Interface mutations in a nanobody against a Roadblock/LAMTOR2 domain

The nanobody covered an exposed strand edge, a neighbouring hydrophobic helical face and part of the N-terminal loop of a Roadblock/LAMTOR2 domain-containing protein from Myxococcia. All structures were computer models, and effects on binding were predicted from them rather than measured.

Target sequence: MNSTARSPIRVTPLPRPGRRVAERRKQRSKGTGDAIELALSAAAQGSDLDVVLIADDYGMLVASSSTDLDLEMLAAITPIVSRGRAKATIKRNGEHRDLSVKSIKVLGETLHVAALGGQPSTRALGVMRSVTAARRILG

Starting nanobody, numbered sequentially along the chain: QLQLVESGGGLVQAGGSMRLSCAASGTLTIIWMGWHRQAPGKQRELVAKINVDIMIYDDSVKGRFTISRDNTKNTVYLQMNSLKVEDTAVYYCAAQVEDPNGDTYWGQGTQVTVSS

The predicted pose of the binder on its target:
Amino acid sequence: MNSTARSPIRVTPLPRPGRRVAERRKQRSKGTGDAIELALSAAAQGSDLDVVLIADDYGMLVASSSTDLDLEMLAAITPIVSRGRAKATIKRNGEHRDLSVKSIKVLGETLHVAALGGQPSTRALGVMRSVTAARRILG
Amino acid sequence: QLQLVESGGGLVQAGGSMRLSCAASGTLTIIWMGWHRQAPGKQRELVAKINVDIMIYDDSVKGRFTISRDNTKNTVYLQMNSLKVEDTAVYYCAAQVEDPNGDTYWGQGTQVTVSS
């Protein structure tokens, strides 16, 4: 059964952006969406990463590599990680995985390209390959 | 309402370790729980916070401090290792709740003093 409502620590996503912002993102072509997700999957595989994702400045998921991870929370923290002196770690299968985030501007919007896992140098490479792809495909 | 009860703290030599605890009670839903610290003459700053399996650390403590949650209790822990004199501060438990304003609730604070 259901956990009690009294748990003080719960997984709750950050507040969602307004409907107008969400509708603009939904209008991107399906071919563009497929192309970016293929590129992110290639970058993730090439750098042995758990996942690569792109989120907007409101923390909403825009695109990701293929994964079985729940990406809503990862997307939500990308603006926080990118803006602060903060480092994010995610516990997965008993192990801690580091998250790297690089922010870019595409067509006047701030996007956060994030990668989880791998080694620091190969993760940085995976992020930069994904930034290049995002600028080419989403720009 | 939400109440936060901190425990731990005190005096420790540089290089030593210390563990802080914070127990939450109340009916509010918490998004983030963790610690901030305020050193003499400085503003209160984030140390670490946790949401289920996602942990966020200030860069100055990453690798030395570990935040964790007891799944059976409304309690979070901060394990502080390799303590430095620069870690001396009042440490405040904080909980950010689910509401439109994103309100933060604070504990009373506990002094951590790291001597050389």

Initially, binder D53, M55 and Y57 in CDR2 paired backbone to backbone with target K91, T89 and K87, while binder W32 and I54 met the helical face. Each mutant was built on the best design so far, called the incumbent, and compared with it. Residues belong to the binder unless marked as the target's.

In N51F+I54M, the original asparagine had grazed target V11, T12 and M73, and the isoleucine had rested against target M73, I77 and I90. The mutations were predicted to compromise affinity severely. No reliable binding mode emerged. A ring and a longer chain may have crowded the helix, although neither was tested alone.

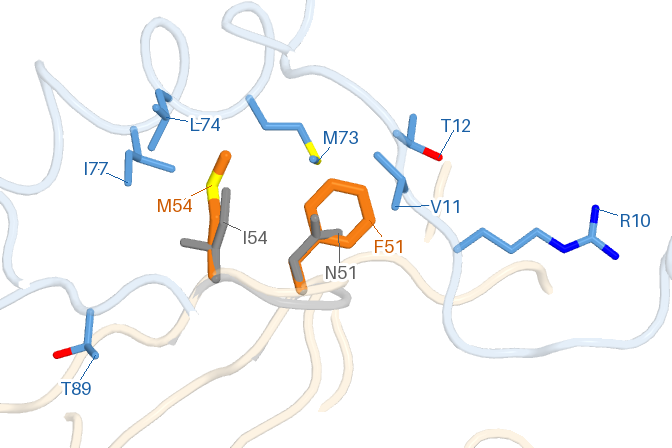
N51F+I54M laid onto the earlier pose near target M73 and I77, with old side chains gray, new ones orange and target residues blue. In every panel, a dashed line is a polar contact in that particular model; some don't hold up in repeat predictions, and the text doesn't count them.

M55N+D58Y replaced a methionine that lay against target T89 and paired with its backbone, and an aspartate salt-bridged to target R85. The prediction was greatly reduced binding. The complex could not be modelled with confidence. Asparagine suits strands poorly and may have weakened the pairing, though the tyrosine could also have contributed.

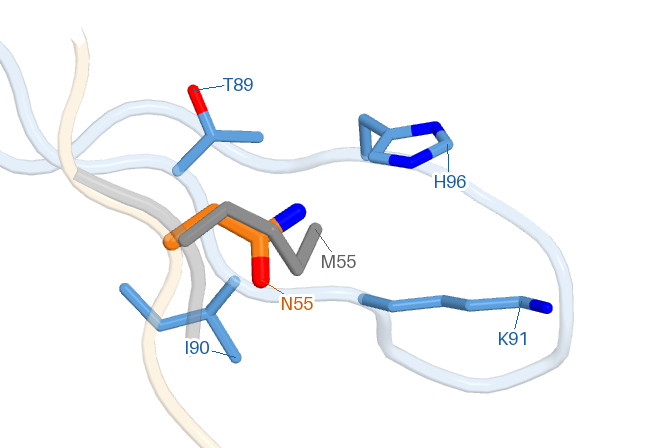
M55N laid onto the earlier pose beside target T89, K91 and H96.

L28A+N51I altered two light contacts, those of L28 with target P8 and of N51 with target V11, T12 and M73. The mutant looked like a far worse binder than the incumbent in the prediction. Its placement was uncertain, and such faint original contacts did not explain the loss.

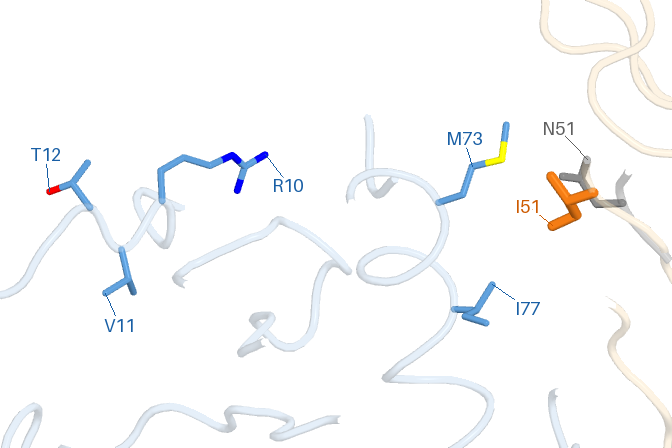
N51I near target V11, T12 and M73.

I54L+I56L moved the branch point of two side chains. I54 had contacted target M73, I77 and I90, whereas I56 had only skimmed target I77, I80 and A86 to A88. Predicted affinity was raised, and this mutant became the incumbent. L54 kept the same partners and L56 settled against target A88, although D58 lost its salt bridge to target R85. A closer fit at 56 was a plausible cause, but was not isolated.

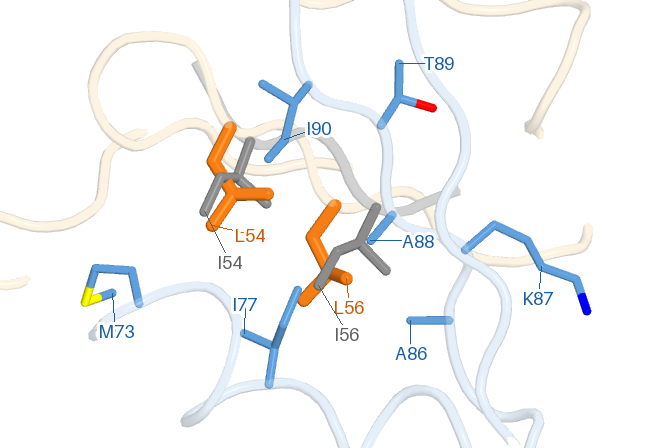
I54L+I56L among target M73, I77, A88 and I90.

L56Q put an amide in place of the leucine touching target A88. According to the structural model, it sharply decreased binding. No dependable pose remained. Since glutamine is similar in size to leucine, this single mutation suggested that the site needed a nonpolar side chain.

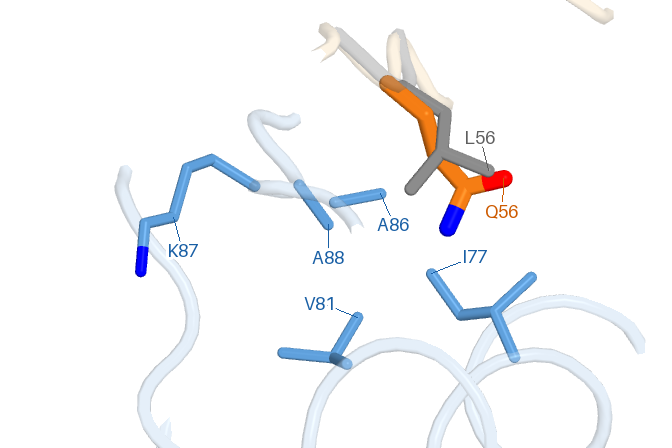
L56Q laid onto the earlier pose near target I77, V81 and A88.

D53E+L56G lengthened the aspartate that contacted target K91 and paired with its backbone, and removed the side chain facing target A88. The mutations were expected to compromise affinity heavily. The binder could not be placed reliably. Glycine probably left a cavity and loosened the strand, while the glutamate's share was unresolved.

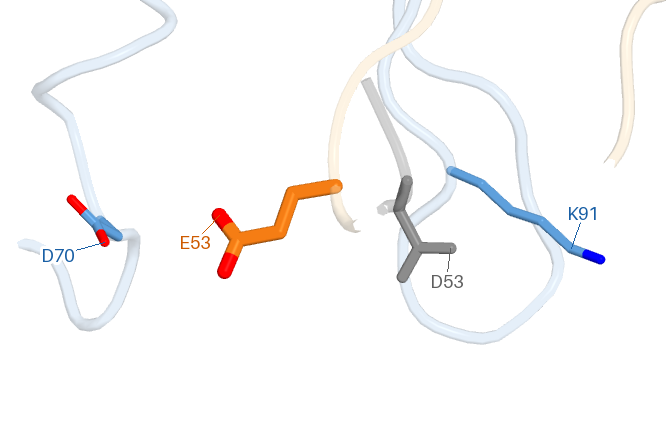
D53E laid onto the earlier pose near target D70 and K91.

D53E+L54F combined the same change opposite target K91 with a ring in place of the leucine against target M73, I77 and I90. The computed result was much weaker binding. No convincing complex formed. Phenylalanine may have been too bulky between helix and strand, or glutamate may have been unfavorable in both mutants carrying it.

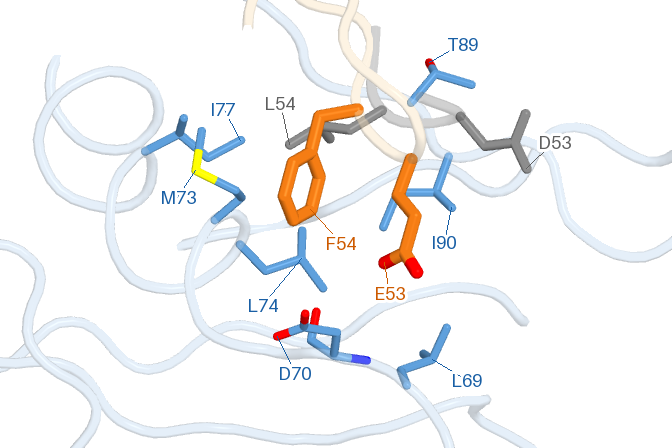
D53E+L54F laid onto the earlier pose near target D70, M73, I77 and I90.

D58F replaced an aspartate that by then only brushed target R85. The modelled mutant looked like a better binder than the incumbent and succeeded it. The ring lay against target R85 and A86, and the pose shifted, costing the contact of D59 with target K87 and the salt bridge of K62 with target D98. Burying an aromatic surface in place of a little-used charge apparently outweighed those losses.

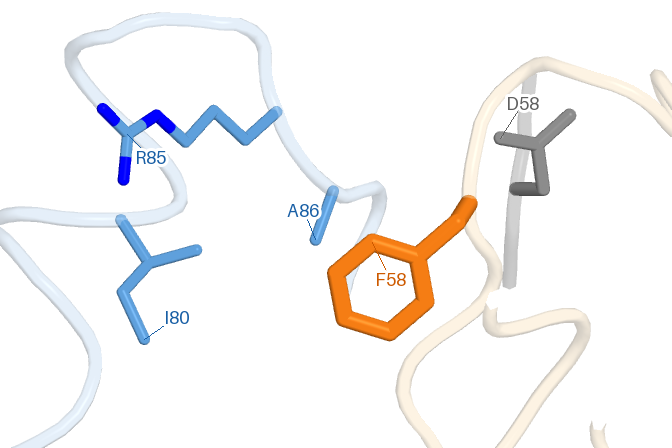
D58F near target I80, R85 and A86, with the old binder laid onto the new pose.

G26Y+W32I changed CDR1, where the glycine had grazed target I9 and the tryptophan had covered target M73 and I77. Relative to the incumbent, predicted affinity was greatly lowered. The binding mode became uncertain. Isoleucine probably could not span the helical patch as the indole had, though losing glycine might also have strained the loop.

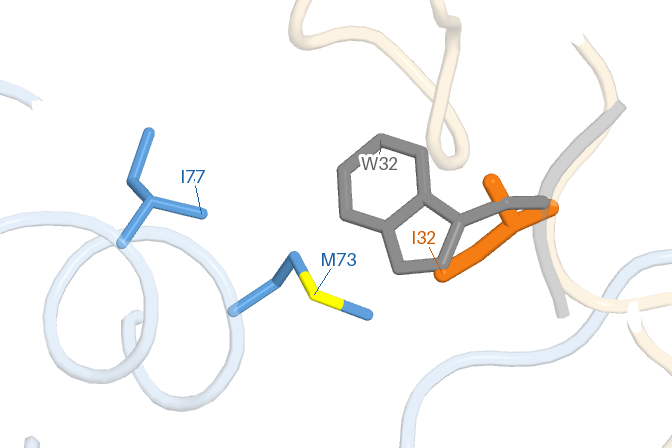
W32I laid onto the earlier pose beside target M73 and I77.

In T27V+L28T, the original threonine had lightly touched target I9, and the leucine had no consistent partner. According to the model, binding was essentially unaffected, and the incumbent stayed. In a shifted pose, V27 and T28 skimmed target T4 and R6, respectively, and W32 lost its contact with target M73. Both mutated positions appeared peripheral.

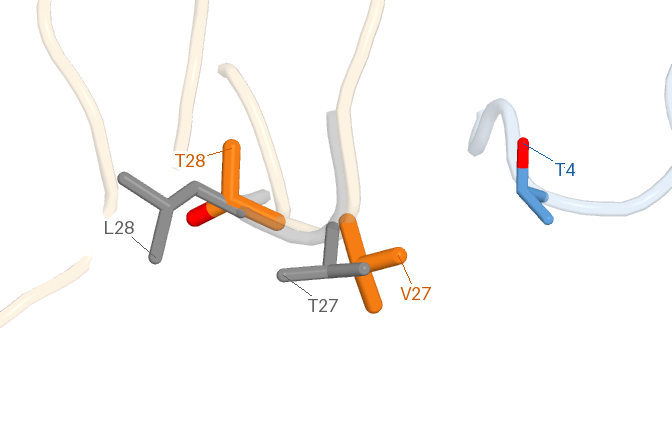
T27V+L28T near target T4, with the old binder laid onto the new pose.

N51H+L54I+P100N changed an asparagine now resting on target M73, the leucine against target M73, I77 and I90, and a proline with no lasting contact. The mutations were predicted to boost affinity, and all three were carried forward. H51 stayed on target M73, the restored I54 met target M73, L74 and I90, and L56 gained target A86 as the pose shifted. Better seating of CDR2 seemed likely, but no single mutation could be credited.

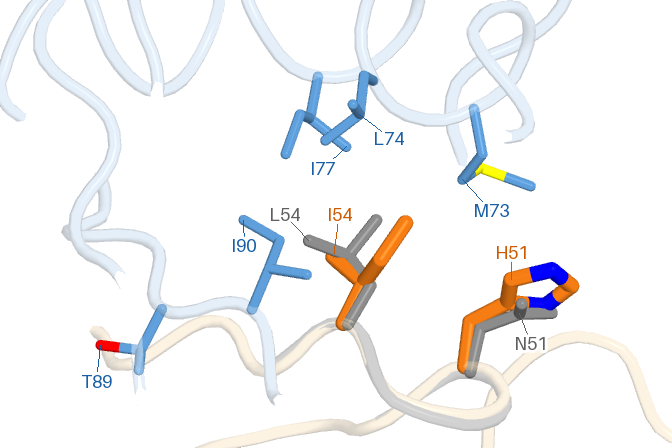
N51H+L54I near target M73, L74 and I90, with the old binder laid onto the new pose.

H51Y+L56V enlarged the ring on target M73 and shortened the side chain reaching target I77, A86 and A88. The prediction was strongly reduced binding. Y51 still met target M73, but V56 retained only target I77, and F58 lost target A86. A backbone hydrogen bond from D59 to target R85 and a contact from W106 to target I9 appeared without compensating. Valine probably underfilled its site, although tyrosine may have added to the loss.

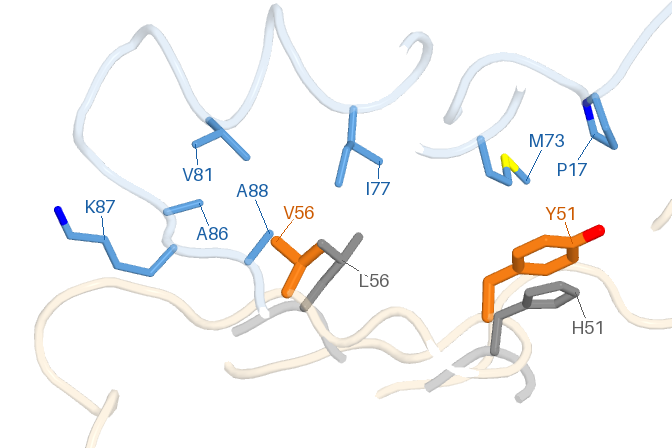
H51Y+L56V among target M73, I77, A86 and A88.

K49S+Q96E altered residues loosely touching the N-terminal loop, K49 at target T12 and L14 and Q96 at target P13, L14 and R16. In the model this mutant looked like a better binder, and it became the incumbent. E96 formed a salt bridge with target R16, pressed against target P13 and L14, and hydrogen-bonded to the latter's backbone. S49 only grazed target L14, but L46 and F58 closed against that residue, and W32 hydrogen-bonded to the backbone of target P15. L56 lost target A86. Adding an acid and removing a lysine plausibly both suited this arginine-rich loop.

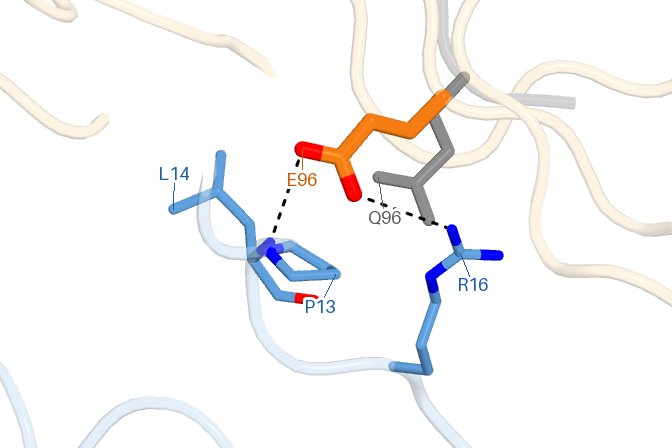
Q96E beside target P13, L14 and R16.

I54V+L56W+G102Y replaced the isoleucine on target M73, L74 and I90, the leucine on target I77 and A88, and a glycine brushing target R16. Computed affinity fell far below the incumbent's. No trustworthy pose was obtained. Tryptophan may have overfilled a site suited to leucine, though the other mutations could not be excluded as causes.

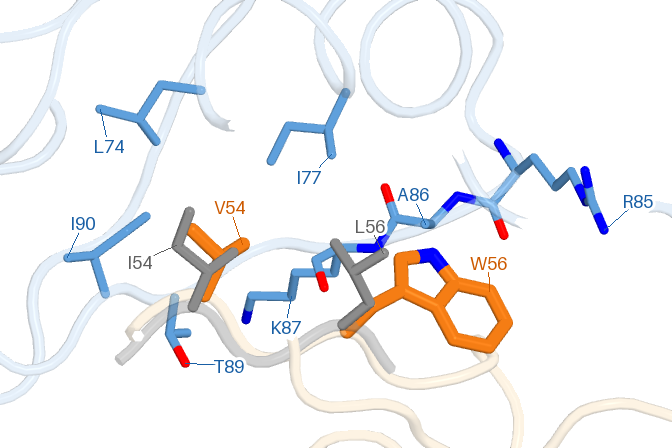
I54V+L56W laid onto the earlier pose near target L74, I77, A86 and I90.

S49K+F58D restored two starting residues, where serine had skimmed target L14 and phenylalanine had contacted target L14, R85 and A86. According to the structural model, binding decreased, and the incumbent stayed. K49 only grazed target I9 and V11, and D58 target R85. In the shifted pose D59 gained a salt bridge to target K87, but W32 lost its hydrogen bond to target P15, R44 its contact with target I9, and L46 its contact with target L14. A weaker hold on the loop was the likely cost.

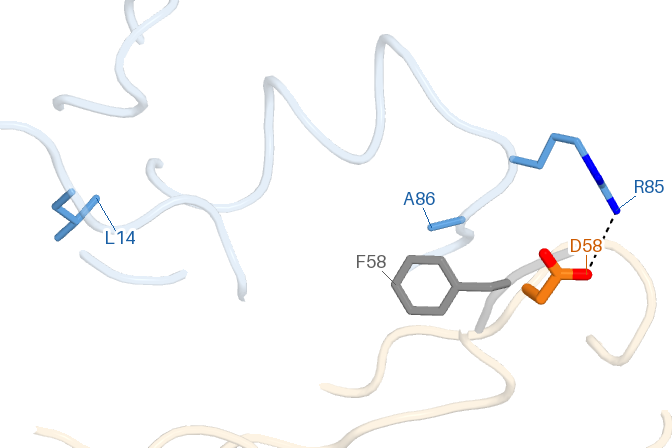
F58D near target L14, R85 and A86.

The best design overall carried K49S+N51H+I56L+D58F+Q96E+P100N. It was predicted to bind far better than the start, with a confidently modelled interface.

Final sequence: QLQLVESGGGLVQAGGSMRLSCAASGTLTIIWMGWHRQAPGKQRELVASIHVDIMLYFDSVKGRFTISRDNTKNTVYLQMNSLKVEDTAVYYCAAEVEDNNGDTYWGQGTQVTVSS

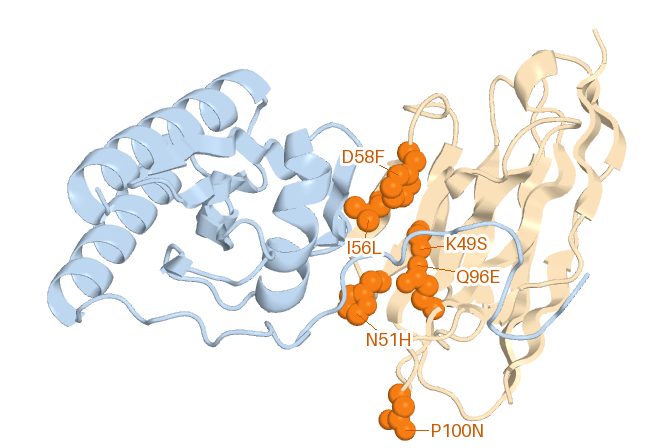
The final complex, with the target pale blue, the binder pale orange and side chains differing from the start as orange spheres.

The predictions favored a CDR2 strand that paired with the target's strand edge through D53, M55 and Y57, with medium-sized aliphatic side chains between them: isoleucine or leucine at 54 and leucine at 56. They also favored tryptophan at 32 and histidine at 51 against target M73, phenylalanine at 58 against target L14, R85 and A86, and glutamate at 96 facing target R16, together with serine at 49. The clearest thing to avoid was a polar side chain at 56. Mutants with smaller or much larger residues there, phenylalanine, tyrosine or isoleucine at 51, glutamate at 53, asparagine at 55 or isoleucine at 32 were also disfavored, though each carried other mutations that could have shared the cost.